User: How does a small protein grip a mostly helical surface where aromatic and aliphatic side chains lie beside charged ones, so that burying the first kind risks stranding the second away from water? The target is a YfcL family protein from Thalassotalea, and the design is a 90-residue minibinder.

Target: MVHLSDLYHHFDQLAAQDVISDELFASSYIRGFIALSAGEFGDENQVISTPLIEHVSESMTAARTELSPSDREVVKCYWHQLIEQLAVKG

Starting binder: HPPPTYEIRLILFGKERTEESEKYKIGVIIDKIEDGVKREIGFKLLFVDAFKESIDEIAKKIIEKAKEVDEEVEVDEEELKEKIEEILSQ

Computed backbone of the complex, before any changes:
């Protein structure tokens, strides 16, 4: 069972590595969408839910034209990987 | 009770220099401080060209991006410019 605060901690650990990377970019971008969506589903102690994941996915799809094609692919690949990891830990 | 305050954090995701441009891909993270609790409320992606834009102009773009997240964002502009200078010196 993974709480939203656990995911934020994971993103903070990535940022603390102080390395410019596609992973840092994608995680930072996705974290912003999670923060935008999360208020509808609870506070930081919420368990990460399928409705939250779907809401974030819809929001990123709606905003996709903000990104270059290559950045879009980087974000998409990272998000799918993250969802798989959350499902295994769930 | 006191009104909320805000902080802006900047993350460099990429730098590309040519003979005619010096482009930076910058993440703009907006934190809201309310009753002593700091939480991220949004993230915006910003592209700037240091050959074409002054620090003052970049700061205004960042504040504009932050206000897209929360129109009440107010930050110390001199502190923001110092953060921009740190990013551009990387």
């Amino acid at each position: 069972m993974v709480h939203l605060s656990d995911l934020y901690h994971h993103f903070d650990q990535l940022a603390a590595q102080d390395v410019i990377s596609d992973e840092l970019f994608a995680s930072s971008y996705i974290r912003g969408f999670i923060a935008l969506s999360a208020g509808e589903f609870g506070d930081e102690n919420q368990v990460i839910s399928t409705p939250l994941i779907e809401h974030v996915s819809e929001s990123m799809t709606a905003a996709r034209t903000e990104l270059s094609p290559s950045d879009r692919e980087v974000v998409k690949c990272y998000w799918h990987q993250l969802i798989e990891q959350l499902a295994v830990k769930g | 009770h006191p009104p909320p305050t805000y902080e802006i954090r900047l993350i460099l995701f990429g730098k590309e220099r040519t003979e005619e441009s010096e482009k930076y891909k910058i993440g703009v993270i907006i934190d809201k401080i309310e009753d002593g609790v700091k939480r991220e409320i949004g993230f915006k992606l910003l592209f700037v060209d240091a050959f074409k834009e002054s620090i003052d102009e970049i700061a205004k773009k960042i504040i504009e991006k932050a206000k897209e997240v929360d129109e009440e964002v107010e930050v110390d502009e001199e502190e923001l410019k110092e953060k921009i200078e740190e990013i551009l010196s990387q």

Reply: It has to match both shape and polarity. All structures and effects here are computed predictions, not measurements.

In the starting model, the binder's strands face the target. Binder Leu12, Phe13, Phe43 and Leu45 cover a patch formed by target Ile20, Leu24, Phe25, Ser28 and Tyr29, while binder Lys25 and Glu40 pair with opposite charges. Each variant is made from the best design so far, called the parent.

User: What does E40W/E68K do?

Reply: Binder Glu40, on the third strand, lies against target Arg31 and forms a salt bridge with it. Glu68, on the binder's first helix, has no lasting contact. Predicted affinity increases greatly. Trp40 rests on target Arg31 and Gly32, and binder Leu45 gains target Tyr29, though Phe13 loses target Ser28. Glycine has no side chain, so it plausibly leaves room for a broad indole ring, but the two mutations are not tested apart. Both carry forward in the new parent.

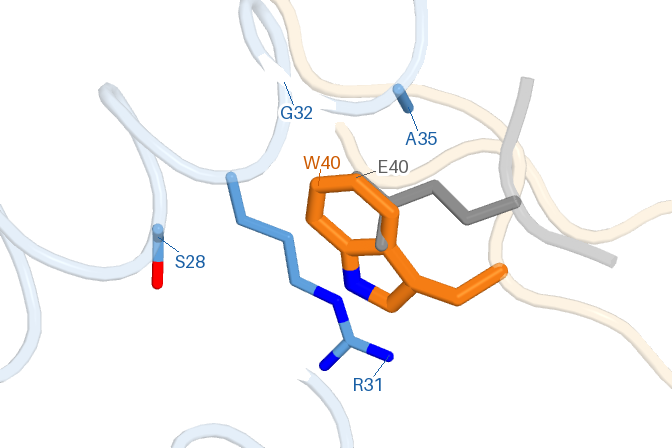
E40W, with the old side chain gray, the new one orange, and target Ser28, Arg31, Gly32 and Ala35 blue. The close-ups each come from a single predicted structure, whose polar contacts are dashed; a bond that most other predictions lack is treated as absent in the text.

User: And I30V/W40I?

Reply: Ile30, on the binder's second strand, makes no consistent contact, while Trp40 covers target Arg31 and Gly32. The pair is predicted to be very damaging, and no reliable binding pose emerges. A short, branched isoleucine may be a poor substitute for the flat ring, although Val30 could also disturb the binder's own packing.

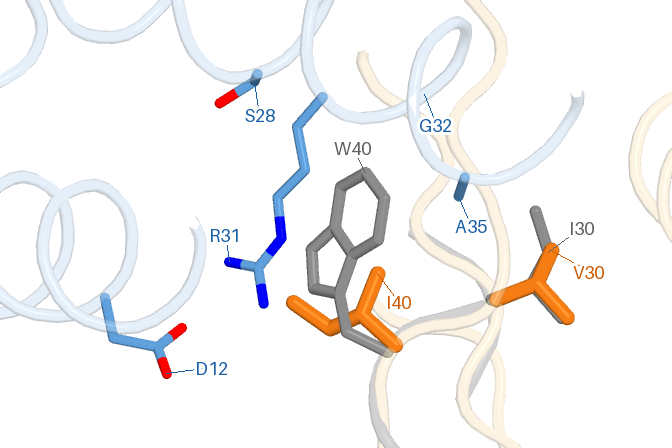
I30V/W40I laid onto the parent's pose, near target Ser28, Arg31, Gly32 and Ala35.

User: What about L12I?

Reply: In the parent, Leu12 on the first strand only grazes target Ile20. The mutation is predicted to be tolerated, with essentially no change. Ile12 makes the same marginal contact, which may be why moving the branch matters so little. The parent keeps leucine.

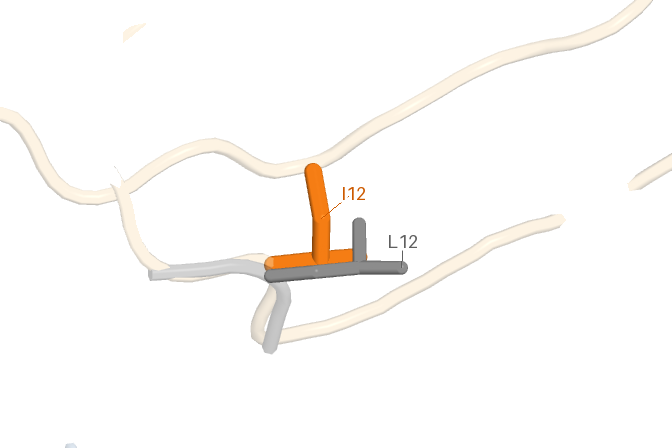
L12I, with no target residue near enough to draw.

User: How does L45R fare?

Reply: Binder Leu45, on the third strand, sits against target Phe25 and Tyr29. Arginine is expected to hurt badly. The binder can no longer be placed with confidence, probably because a long, charged side chain fits poorly where leucine shields two rings from water.

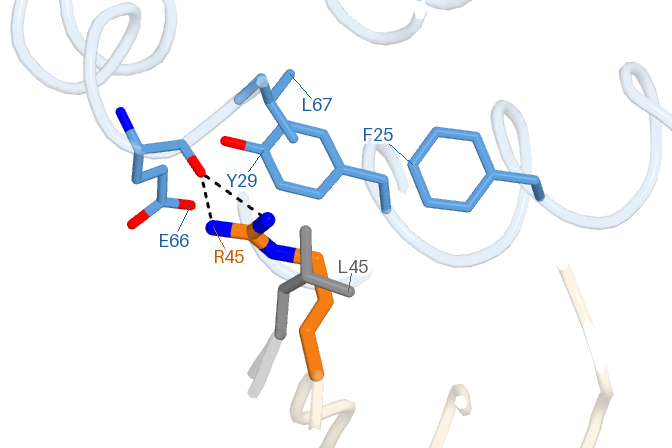
L45R beside target Phe25, Tyr29, Glu66 and Leu67.

User: What happens with K25H?

Reply: Lys25, on the binder's second strand, leans on target Phe25 and forms a salt bridge with target Asp71. Predicted affinity decreases sharply, leaving no dependable pose. Lysine offers a hydrocarbon stem with a charged tip, and the shorter, mostly neutral histidine probably cannot do both jobs.

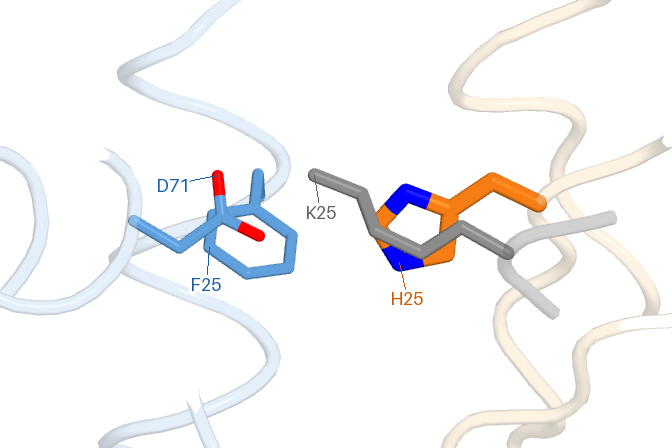
K25H with target Phe25 and Asp71.

User: And F47Y?

Reply: Binder Phe47, on the third strand, just brushes target Glu66. Tyrosine is predicted to be highly advantageous. It lies against target Leu67 and hydrogen bonds to the target's Ser68 backbone and to Asp71, while binder Lys25 now also presses on Asp71. The only addition is a hydroxyl, which likely anchors a loosely engaged ring to polar partners. This variant becomes the parent.

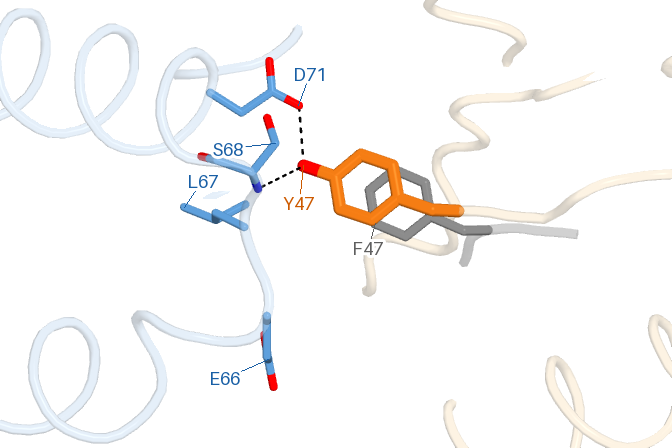
F47Y among target Glu66, Leu67, Ser68 and Asp71.

User: What comes of F13I/I41V?

Reply: Phe13, on the binder's first strand, spans target Ile20, Leu24 and Phe25. Ile41, on the third, hardly reaches target Ala35. Together the mutations are expected to hurt severely. Ile13 retains only Phe25, and Val41 has no stable contact. Binder Lys25, Trp40 and Leu45 each lose some packing, although Trp40 gains target Ser28 and Lys44 pairs with target Glu66. Poorer coverage of the hydrophobic patch is a likely cause, but either mutation could contribute.

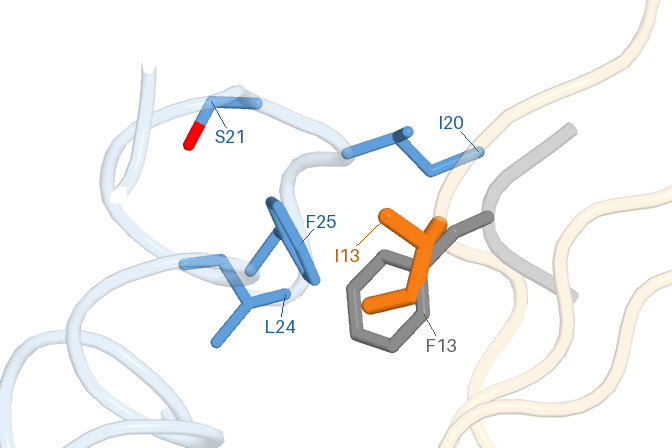
F13I facing target Ile20, Ser21, Leu24 and Phe25.

User: How about K25Q/F43Q?

Reply: Binder Lys25 engages target Phe25 and Asp71, and Phe43, on the third strand, rests on target Ser28 and Tyr29. Predicted affinity decreases steeply, and the binder's placement becomes uncertain. A charge pair and an aromatic surface disappear together, so either loss might explain it.

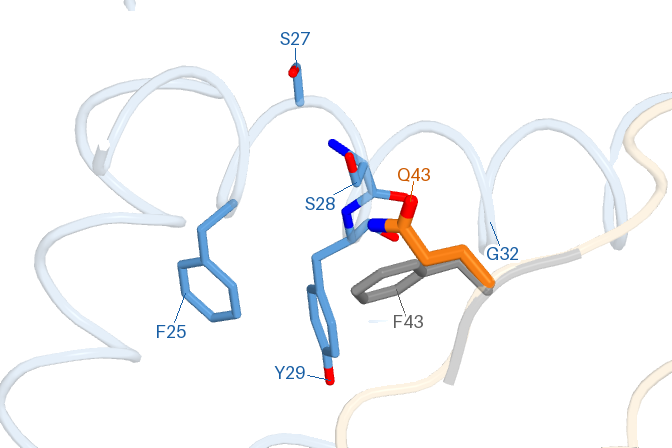
F43Q laid onto the parent's pose, near target Phe25, Ser28, Tyr29 and Gly32.

User: What does Y47R/K68M do?

Reply: Binder Tyr47 contacts target Leu67, Ser68 and Asp71, while Lys68 skims target Leu36. This variant is predicted to be strongly damaging. Arg47 forms a salt bridge with Asp71 and a hydrogen bond to the target's Glu66 backbone, and Met68 has no persistent contact. The new bonds may not repay the loss of tyrosine's fit, though the change at position 68 could matter too.

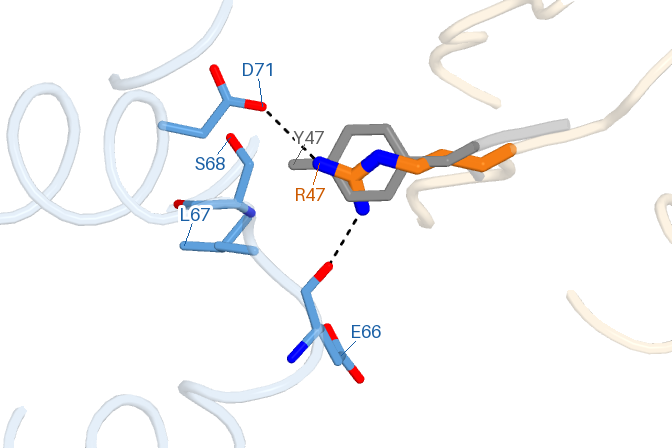
Y47R with target Glu66, Leu67, Ser68 and Asp71.

User: And V69M?

Reply: Val69, on the binder's first helix, makes glancing contact with target Leu36. With methionine, predicted affinity decreases greatly. Met69 finds no steady partner on the target, and the contacts do not explain so large an effect.

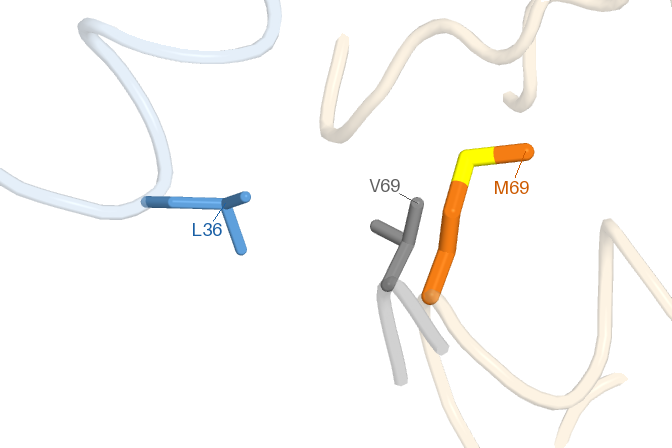
V69M near target Leu36.

User: What about V69W?

Reply: The same valine, at the fringe of target Leu36, is replaced. Tryptophan is expected to hurt a great deal. It does settle against target Ala35 and Leu36, but binder Trp40 trades target Gly32 for Ser28, and Phe13 loses target Ile20. Since both larger residues fare poorly, extra bulk here may disturb the binder's fold or its seating.

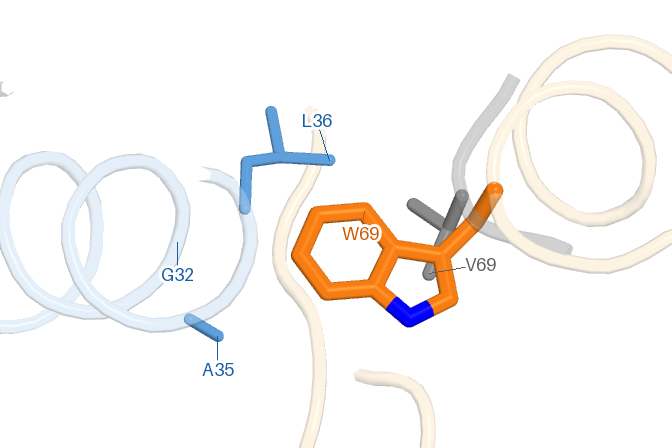
V69W beside target Gly32, Ala35 and Leu36.

User: How does Y47G/K65Y turn out?

Reply: Binder Tyr47 holds target Leu67, Ser68 and Asp71, whereas Lys65, on the first helix, has no regular contact. The combination is predicted to be severely damaging, with no trustworthy pose. Glycine removes the ring and hydroxyl and tends to destabilize strands. That is a plausible explanation, though an effect of Tyr65 cannot be excluded.

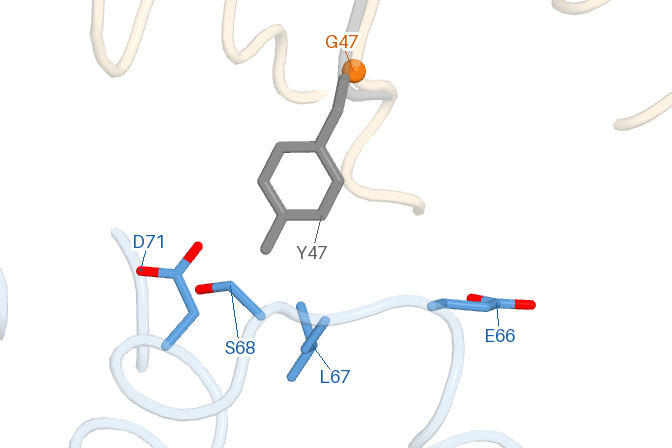
Y47G opposite target Glu66, Leu67, Ser68 and Asp71.

User: And E57D/E71P?

Reply: Neither binder Glu57, in the first helix, nor binder Glu71, in a loop, keeps contact with the target. Predicted affinity is about unchanged. The new residues also stay off the target, which probably explains the tolerance, even though Phe13 loses target Ile20. These mutations are not carried forward.

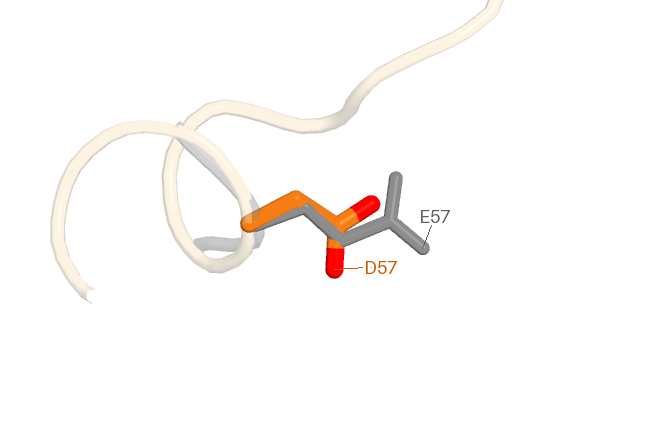
E57D, with no target residue close enough to show.

User: What happens with F13S?

Reply: Binder Phe13 covers target Ile20, Leu24 and Phe25. Serine brings a large decrease in predicted affinity, and no convincing pose remains. A small polar side chain presumably leaves that greasy patch uncovered.

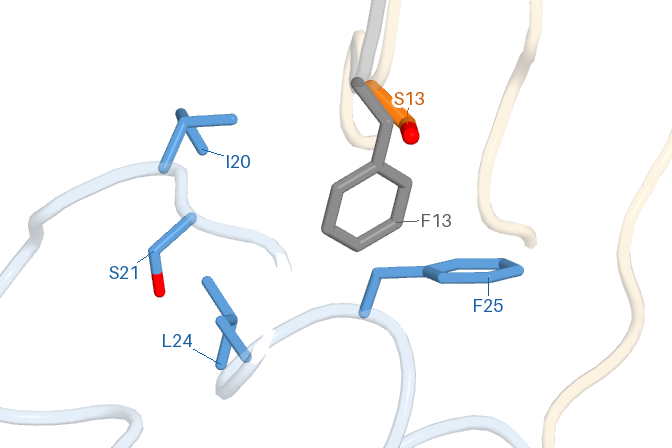
F13S laid onto the parent's pose, with target Ile20, Ser21, Leu24 and Phe25.

User: What about F43M?

Reply: Binder Phe43 lies over target Ser28 and Tyr29. Methionine is predicted to be very damaging, although it touches the same residues. Its neighbors rearrange: Trp40 exchanges target Gly32 for Ser28, Leu45 exchanges target Tyr29 for Leu67, and Lys44 pairs with target Glu66. The rigid ring may set the strand's position in a way that a flexible chain cannot.

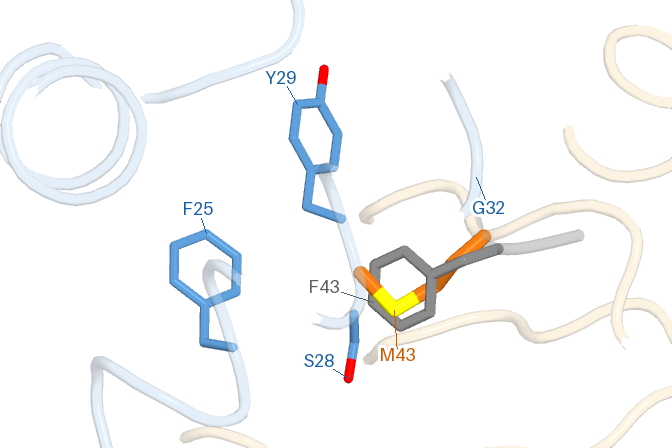
F43M against target Phe25, Ser28, Tyr29 and Gly32.

User: And F13M?

Reply: This replaces the binder ring that meets target Ile20, Leu24 and Phe25. It is expected to hurt greatly. Met13 keeps Leu24 and Phe25, but binder Lys25, Trp40 and Leu45 slip off target Phe25, Gly32 and Tyr29, respectively. Added packing of Trp40 on target Ser28 and Tyr47 on target Asp71 does not compensate. Taken with isoleucine and serine, this suggests that the ring's shape matters as well as its hydrophobicity.

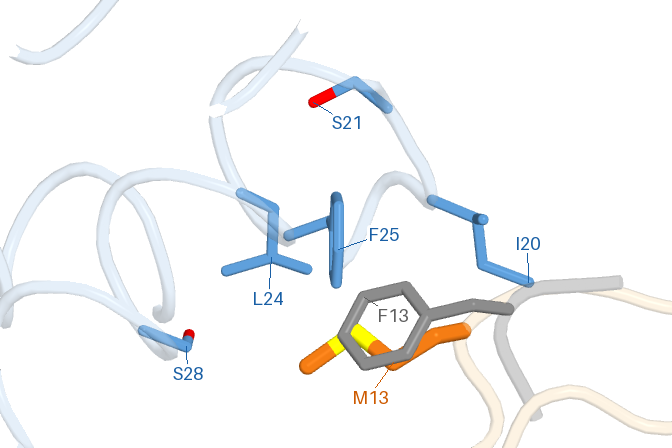
F13M near target Ile20, Leu24, Phe25 and Ser28.

User: How does K25H/F43Y fare?

Reply: Binder Lys25 touches target Phe25 and pairs with Asp71, and binder Phe43 meets target Ser28 and Tyr29. Predicted affinity decreases sharply, and the pose is unresolved. K25H has that effect alone, so this variant says little about tyrosine at position 43.

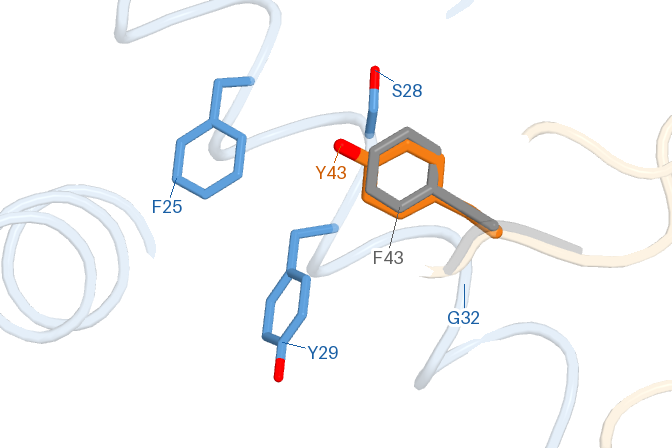
F43Y laid onto the parent's pose, beside target Phe25, Ser28, Tyr29 and Gly32.

User: What does R39Y/W40D do?

Reply: On the binder's third strand, Arg39 forms a salt bridge with target Glu44, and Trp40 covers target Arg31 and Gly32. The pair is predicted to be highly damaging. Tyr39 makes no lasting contact, Asp40 touches and pairs with Arg31 but leaves Gly32, and binder Phe13 loses target Ile20. The new salt bridge seems insufficient to replace the old one plus the indole's packing, though the two losses cannot be separated.

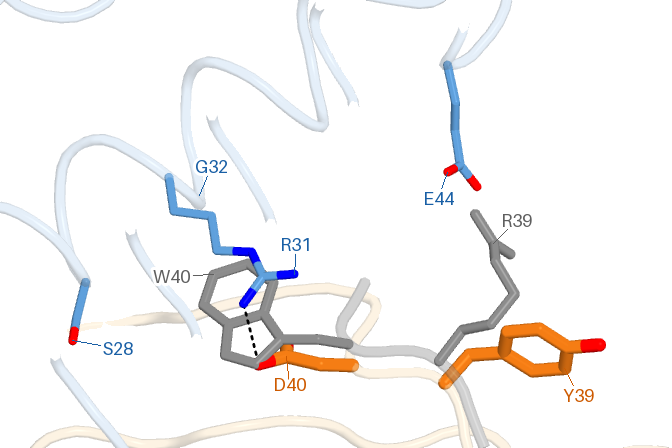
R39Y/W40D with target Ser28, Arg31, Gly32 and Glu44.

User: Which design is best overall?

Reply: The one carrying E40W/F47Y/E68K. Its predicted affinity is far above that of the starting binder, and its interface is modelled with confidence.

Final binder: HPPPTYEIRLILFGKERTEESEKYKIGVIIDKIEDGVKRWIGFKLLYVDAFKESIDEIAKKIIEKAKKVDEEVEVDEEELKEKIEEILSQ

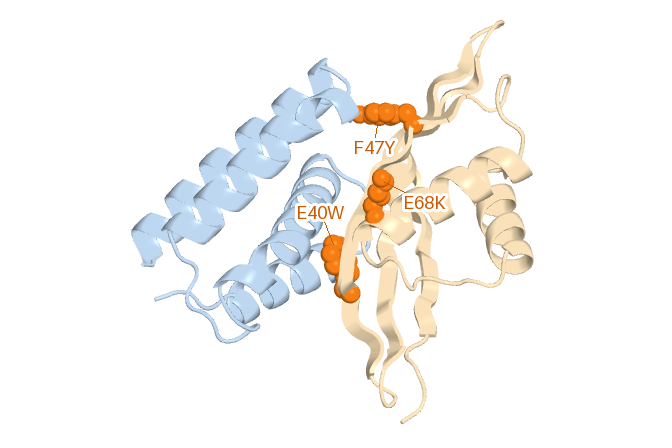
The whole final complex, with the target pale blue, the binder pale orange, and side chains that differ from the start as orange spheres.

User: So what does this target want from a binder?

Reply: The predictions favor a sheet face with a hydrophobic center. That means phenylalanine at binder position 13 over target Ile20, Leu24 and Phe25, phenylalanine at 43 over Ser28 and Tyr29, and leucine at 45 against Phe25 and Tyr29. A broad ring at 40, over target Arg31 and Gly32, also appears favored, although that position is only ever changed alongside another.

Around this center they favor well-placed polar groups. Binder Tyr47, the clearest single gain, bonds to the target's Ser68 backbone and Asp71, and binder Lys25 pairs with the same aspartate. Binder Arg39 pairs with target Glu44, though its contribution is not isolated.

The predictions argue against replacing the interface rings with smaller or more flexible side chains, putting arginine at 45, giving up the lysine at 25, or adding bulk at 69. They also suggest that a new salt bridge or extra contact is a poor trade when it unseats the existing packing.